# Mutating a nanobody against ribosomal protein uL23

The target is uL23, a protein of the large ribosomal subunit, from Saganbacteria; this sequence may cover just one domain.

Target: MDLGHVIIEQLVTEKAMTDRALGRYVFKVNLGAPKILIKQAVEKFFKVKVKDVNTTFMRPKLRTTGRSIGRTSRWKKAYVTLQPGQKIQELEA

Starting nanobody: QVQLQESGGGLVQAGGSLRLSCAASGTTSRIKLMGWYRQAPGKEREFVATILRLGTTDYADSVKGRFTISRDNAKNTVYLQMNSLKPEDTAVYYCAVSDRYNFGPHSPGAYWGQGTQVTVSS

Structure prediction before any mutation:
Amino acid sequence: MDLGHVIIEQLVTEKAMTDRALGRYVFKVNLGAPKILIKQAVEKFFKVKVKDVNTTFMRPKLRTTGRSIGRTSRWKKAYVTLQPGQKIQELEA
Amino acid sequence: QVQLQESGGGLVQAGGSLRLSCAASGTTSRIKLMGWYRQAPGKEREFVATILRLGTTDYADSVKGRFTISRDNAKNTVYLQMNSLKPEDTAVYYCAVSDRYNFGPHSPGAYWGQGTQVTVSS
């Protein structure tokens, strides 16, 4: 899997913002991305050193639009903890 | 909708330099990532360089040390300074922008320019 396809987007919920104070950033990542590729992608794209990566699979959401039913795909959430003293300034905006 | 206008391509001798520009217009407030890809005849489009809003950059190994990407956020414009050009750099160069941090050829939220030809003669 290409590193450019690992990180989909940053999650910016209220809980994700609280996790930043702990040096932890939360991302939506490609479902097939293992922890090692997630670490490599974050380190390469944001030029930081990653201490640890934890992932959780998130349930699909069902959506009804008129007479059709659509669902979001199952997706992976990644909690990325940086080495002490590291910060991703691009995401602190 | 984001519209991209590339410029700065052309013909140059090996060892020469060119500077590409790409101006973004339309709904530009969410652009997080800007970059350049290239496609030589008969080859797949390949990554050249990207730059994030605060200036974090990444480069393909084949262009490190020779190409420099920069951006002007006030003008929503990304630049590619290409030095020490080689015949192997001959390609159509495409500007790309994204409202996400995922920049592959088919990433959601990606917009592409029409391309500008760069030809490097020996």

The target's site combines helical residues (Gly4, Lys44 to Phe46, Gln89 to Leu91), a strand (Ile8 to Gln10) and loop residues including Ile7 and Lys47. The nanobody approaches with its CDR2 and CDR3 loops. Numbering is sequential along each chain, not by antibody convention.

All structures and binding outcomes here are computational estimates, and none has been measured. Each variant is built on and compared with the current lead, initially the starting nanobody.

## p.Tyr101Phe/p.Asn102Asp

What happens when CDR3 loses a hydroxyl and gains an acid? Predicted binding is reduced. Binder Tyr101 originally rests against target Phe46 and Leu91, and binder Asn102 against target Ile7 and Ile8. The variant has no reliable pose, leaving the cause unclear.

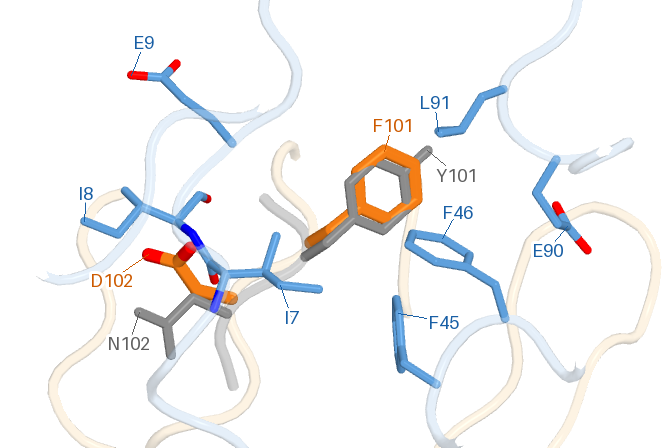
The p.Tyr101Phe/p.Asn102Asp mutations near target Ile7, Ile8, Phe46 and Leu91, with old side chains gray, new ones orange and target residues blue. Throughout, dashed lines are the polar contacts of just the one model drawn; some don't hold up in repeat predictions, and the text doesn't count them.

## p.Arg100Ser/p.Phe103Trp

How does CDR3 take a shorter side chain and a larger ring? The pair is predicted to impair binding. In the lead, Arg100 grazes target Ile8 and Glu9, while Phe103 lies against target Gly4 and Phe45. Tryptophan might crowd that spot, but the variant's placement is uncertain.

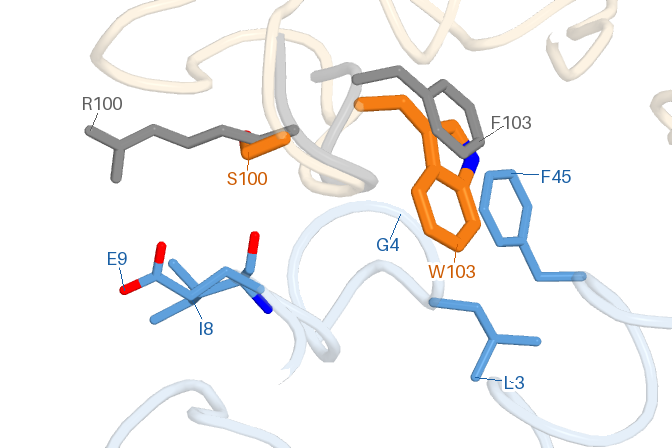
Binder p.Arg100Ser/p.Phe103Trp with target Gly4, Ile8, Glu9 and Phe45.

## p.Arg53Lys/p.Leu54Phe

What if CDR2 exchanges one base for another and leucine for a ring? This variant is expected to be a weaker binder. The lead's Arg53 and Leu54 hydrogen-bond to target Glu90 through their backbone, and Leu54 also touches target Gln89. New side chains could disturb that arrangement, though no dependable pose emerges.

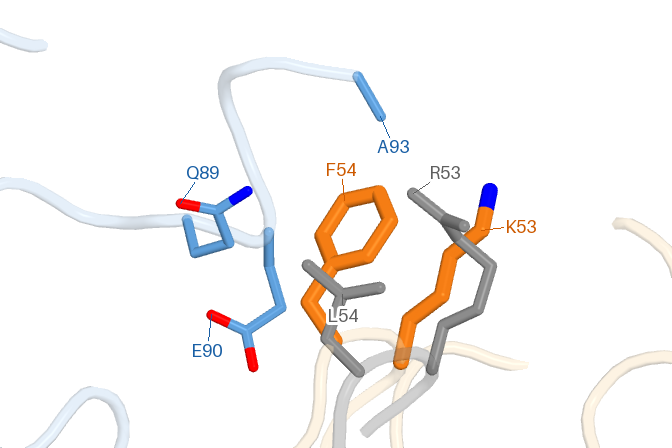
Binder p.Arg53Lys/p.Leu54Phe beside target Gln89 and Glu90.

## p.Arg100Tyr/p.Tyr101Phe

Does CDR3 suit neighbouring aromatics here? The combination is computed to be unfavorable. It removes the binder's positive charge near target Glu9 and its hydroxyl near target Phe46 and Leu91. Without a trustworthy pose, neither can be singled out.

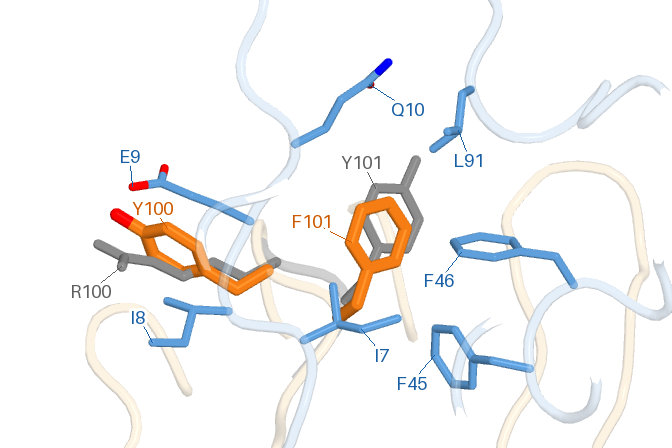
Binder p.Arg100Tyr/p.Tyr101Phe among target Glu9, Phe46 and Leu91.

## p.Thr56Ala/p.Arg100Tyr

And if that tyrosine accompanies an alanine in CDR2? The variant is less likely to bind, by the model, and cannot be placed confidently. Binder Thr56 touches target Phe46 and hydrogen-bonds to target Glu90 through both backbone and side chain. Alanine lacks the hydroxyl, a plausible cost, although p.Arg100Tyr may contribute.

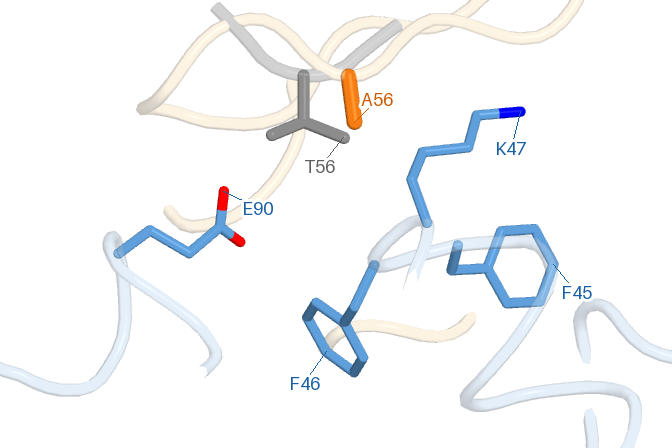
Binder p.Thr56Ala near target Phe46 and Glu90.

## p.Asn102Asp/p.Ser107Arg

What do opposite charges in CDR3 bring? Predicted binding is improved, and both mutations enter the current lead. Binder Asp102 only brushes target Gly4, Ile7 and Ile8, a looser contact than asparagine made. Binder position 107 has no lasting target contact before or after, so the contacts do not explain the gain.

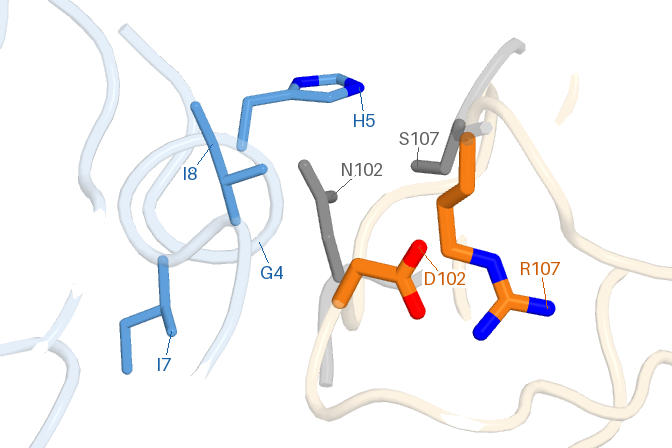
Binder p.Asn102Asp/p.Ser107Arg with target Gly4, Ile7 and Ile8.

## p.Thr56Lys/p.Asp58Gln

How does a more positive CDR2 fare? It is expected to be a much weaker binder, with no reliable pose. The lead's Asp58 forms salt bridges with target Lys44 and Lys47, and its Thr56 lies against target Lys47 while bonding to Glu90. Lysine at 56 may sacrifice the side-chain bond and bring like charges together.

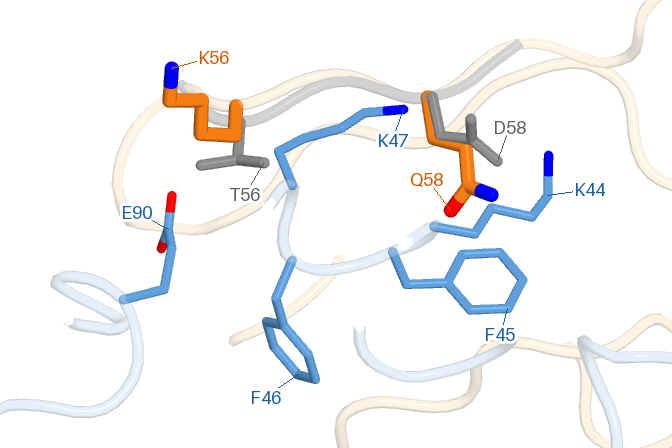
Binder p.Thr56Lys/p.Asp58Gln laid onto the lead's pose, near target Lys44, Lys47 and Glu90.

## p.Asp58Asn

What if this CDR2 acid becomes an amide of the same size? The mutation is predicted to improve binding and is carried forward. The salt bridges disappear, but binder Asn58 settles against target Phe45 and hydrogen-bonds to its backbone and to target Lys47. An amide can donate as well as accept hydrogen bonds, which may be worth more here than exposed charge pairs.

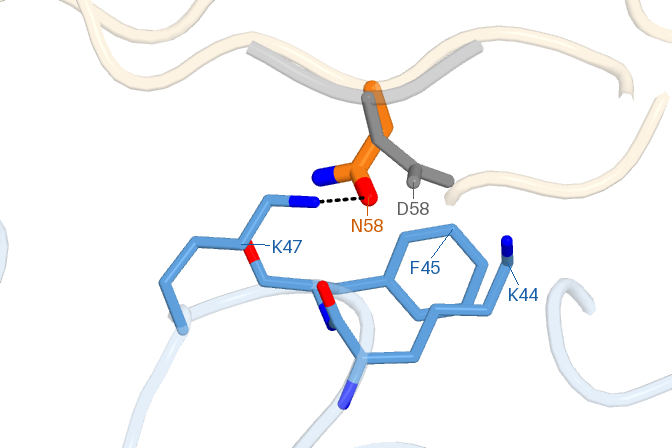
Binder p.Asp58Asn with target Lys44, Phe45 and Lys47.

## p.Leu52Ile/p.Gly104Val

What comes of a β-branched residue in each loop? The pair is computed to be unfavorable. Binder Ile52 adds target Phe45 to leucine's contacts with Phe46 and Glu90, while binder Val104 loses glycine's backbone bond to target Gly4. The pose shifts, and despite some new contacts, binder Gly55 and Thr56 lose their backbone bonds to target Glu90. That loss may outweigh the added packing.

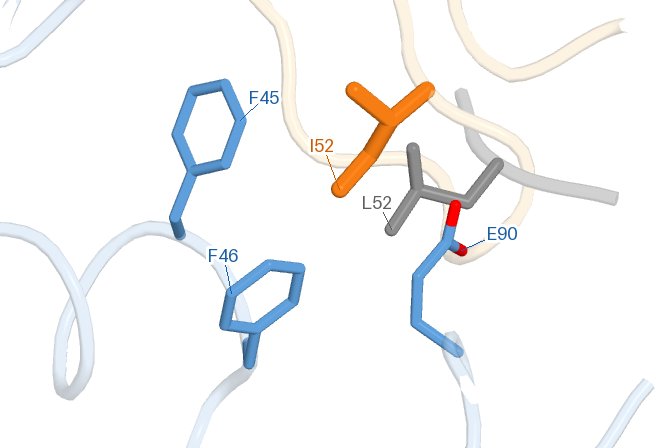
Binder p.Leu52Ile against target Phe45, Phe46 and Glu90.

## p.Tyr101Val/p.Pro105His

How does CDR3 respond to replacing its tyrosine and proline? Predicted binding is sharply reduced, and no credible pose remains. In the lead, Tyr101 covers target Phe46 and Leu91 and bonds to the backbone of target Glu90, while Pro105 touches target His5. Valine may be too short, and removing proline may loosen the loop.

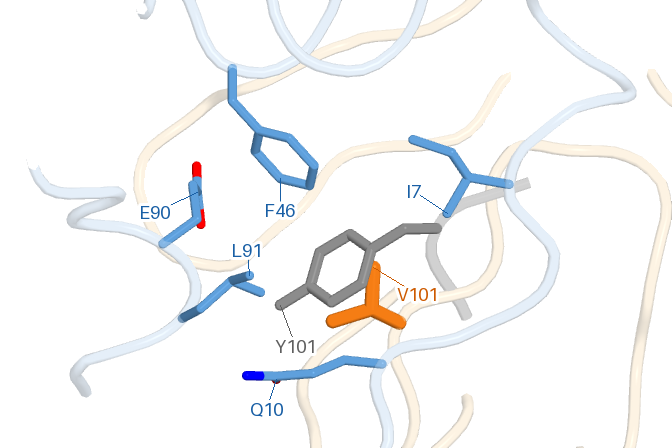
Binder p.Tyr101Val near target Phe46, Glu90 and Leu91.

## p.Tyr101Phe/p.Gly104Ala

What about removing a hydroxyl and adding a methyl in CDR3? This variant is expected to be a stronger binder and becomes the current lead. Binder Phe101 gives up the bond to target Glu90 but keeps Phe46 and Leu91, adds Ile7, Ile8, Glu9 and Phe45, and bonds backbone to backbone with Ile8. Binder Ala104 loses the bond to target Gly4. Binder Leu33, in CDR1, and Leu52 now reach target Phe45, while binder Phe103 and Asn58 leave it.

A nonpolar ring plausibly suits this oily patch. Yet p.Tyr101Phe also appeared in weaker variants, so any benefit probably depends on the surrounding sequence.

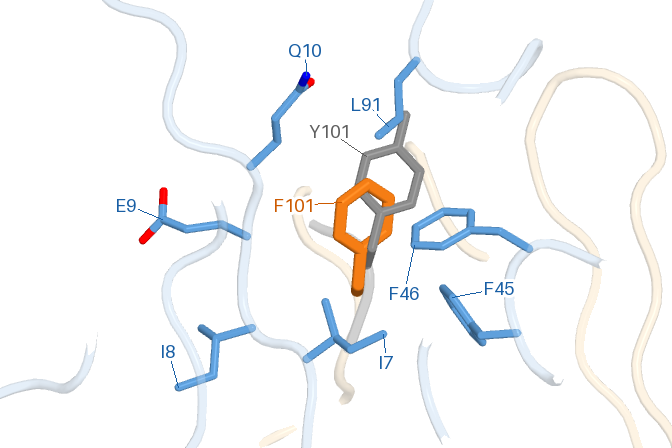
Binder p.Tyr101Phe among target Ile7, Ile8, Phe45, Phe46 and Leu91.

## p.Tyr59Phe/p.Phe101Val

What if CDR2 sheds a hydroxyl and CDR3 a ring? The variant is far less likely to bind, by the model, and lacks a dependable pose. Binder Tyr59 only skims target Lys44, whereas binder Phe101 spans the hydrophobic patch. Valine is the likelier cause, having also featured in an earlier large decline, though it is never tested alone.

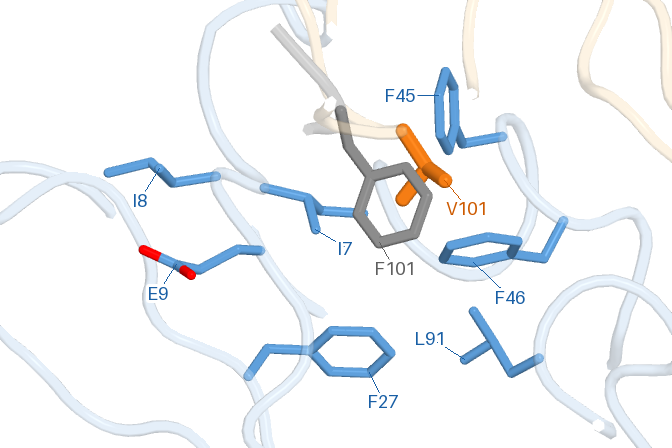
Binder p.Phe101Val laid onto the lead's pose, near target Ile8, Phe45, Phe46 and Leu91.

## p.Leu52Phe/p.Leu54Arg

How do larger replacements for CDR2's leucines fare? They are predicted to impair binding severely. Binder Phe52 keeps target Phe46 and Glu90 but loses Phe45. Binder Arg54 retains the backbone bond to target Glu90 and adds bonds to the backbone of target Gln89 and Glu92. However, binder Arg53 releases target Glu90, Leu33 leaves target Phe45, and Thr56 leaves target Phe46. The new bonds apparently cannot offset the disturbed fit.

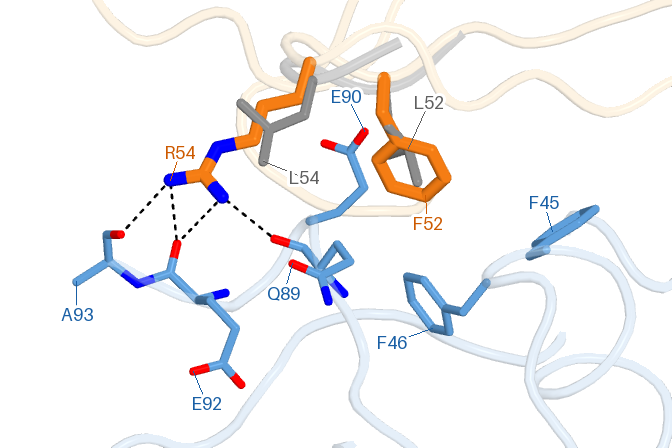
Binder p.Leu52Phe/p.Leu54Arg with target Phe46, Gln89, Glu90 and Glu92.

## p.Leu52Asp/p.Asn58Glu

What does a more acidic CDR2 do? Predicted binding is greatly reduced, with no convincing pose. The lead's Asn58 now rests on target Lys44, which glutamate might complement. Its Leu52, though, lies against target Phe45, Phe46 and Glu90, where aspartate would probably face both desolvation and repulsion.

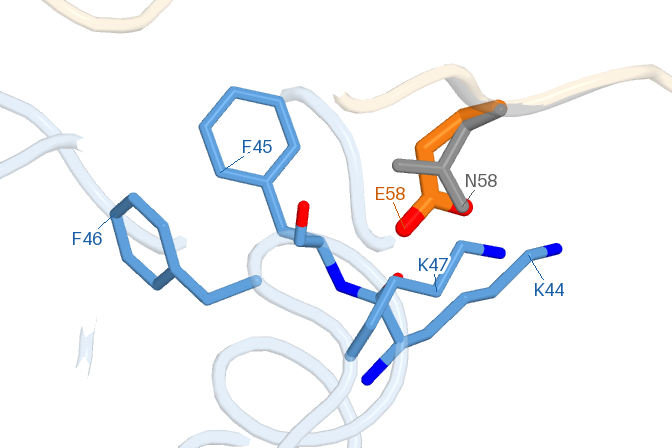
Binder p.Asn58Glu laid onto the lead's pose, near target Lys44 and Lys47.

## p.Leu52Asp/p.Thr57Tyr

Does that aspartate behave differently with a tyrosine in CDR2? This pair too is computed to be strongly unfavorable, and its placement is uncertain. The lead's Thr57 bonds to target Lys47 through its backbone, which tyrosine could in principle preserve. Suspicion therefore falls on the shared p.Leu52Asp, without proof.

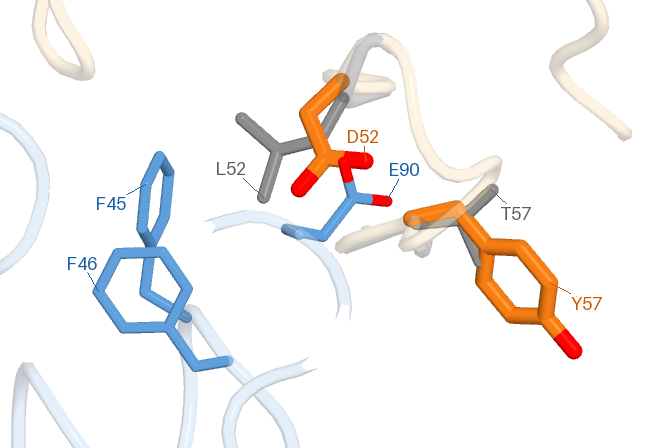
Binder p.Leu52Asp/p.Thr57Tyr laid onto the lead's pose, with target Phe45, Phe46 and Glu90.

## p.Thr50Ser/p.Asp99Tyr

What follows from trimming CDR2 and swapping a CDR3 acid for a ring? The variant is more likely to bind, by the model, and becomes the current lead. Binder position 50 still only grazes target Phe45, and position 99 still has no persistent target contact. Elsewhere, binder Arg107 gains target Ile8 and Thr56 gains target Lys47, while binder Arg100 loses its salt bridge to target Glu9. The effect seems indirect and cannot be assigned to either mutation.

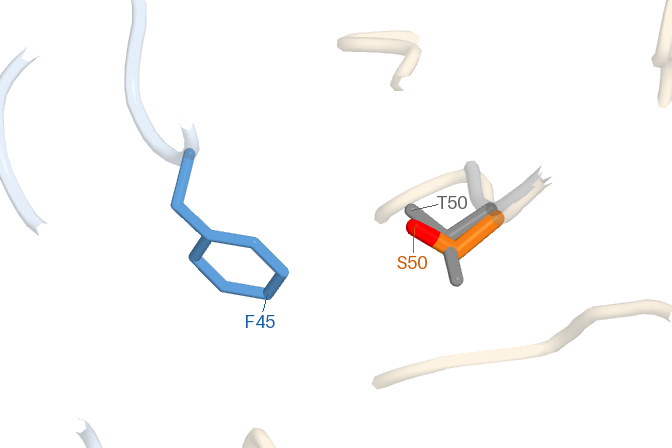
Binder p.Thr50Ser beside target Phe45.

## p.Phe101Arg

Can a long, charged side chain stand in for this CDR3 ring? The variant is expected to be a far weaker binder, and no reliable pose is found. The lead's Phe101 touches target Ile7 through Gln10, Phe45, Phe46 and Leu91. This lone mutation suggests that the patch rejects charge, needs the ring's shape, or both.

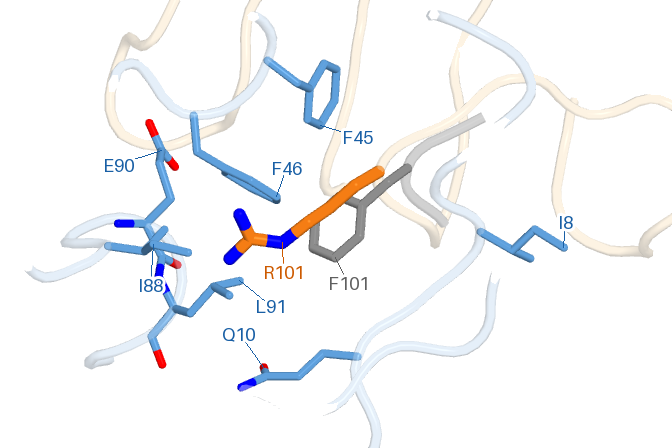
Binder p.Phe101Arg laid onto the lead's pose, near target Ile8, Phe45, Phe46 and Leu91.

## What the predictions favor

The best design carries p.Thr50Ser/p.Asp58Asn/p.Asp99Tyr/p.Tyr101Phe/p.Asn102Asp/p.Gly104Ala/p.Ser107Arg. It is expected to be a much stronger binder than the start, although its modelled interface is only moderately confident.

Final nanobody: QVQLQESGGGLVQAGGSLRLSCAASGTTSRIKLMGWYRQAPGKEREFVASILRLGTTNYADSVKGRFTISRDNAKNTVYLQMNSLKPEDTAVYYCAVSYRFDFAPHRPGAYWGQGTQVTVSS

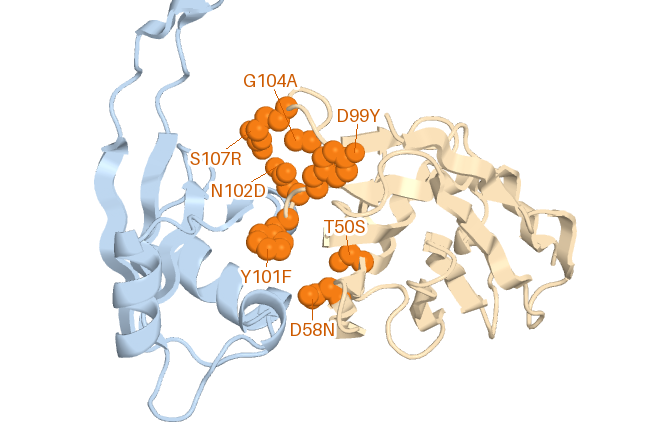
The whole final complex, with the target pale blue, the binder pale orange and side chains that differ from the start as orange spheres.

The predictions favor covering target Ile7, Ile8, Phe45, Phe46 and Leu91 with nonpolar side chains: an aromatic ring at binder 101, here phenylalanine, supported by leucines at 33 and 52. Target Glu90 is held by the binder's backbone from 53 to 56 and by the Thr56 side chain, with Leu54 packed alongside. At binder 58, asparagine bonding to the target's Phe45 backbone is preferred over aspartate's salt bridges.

They disfavor arginine at binder 101 and, on evidence from paired mutations, valine at 101, aspartate at 52, bulkier residues at 52 and 54, and replacing Thr56. Extra contacts are not predicted to help when they come with a weakened CDR2 hold on target Glu90.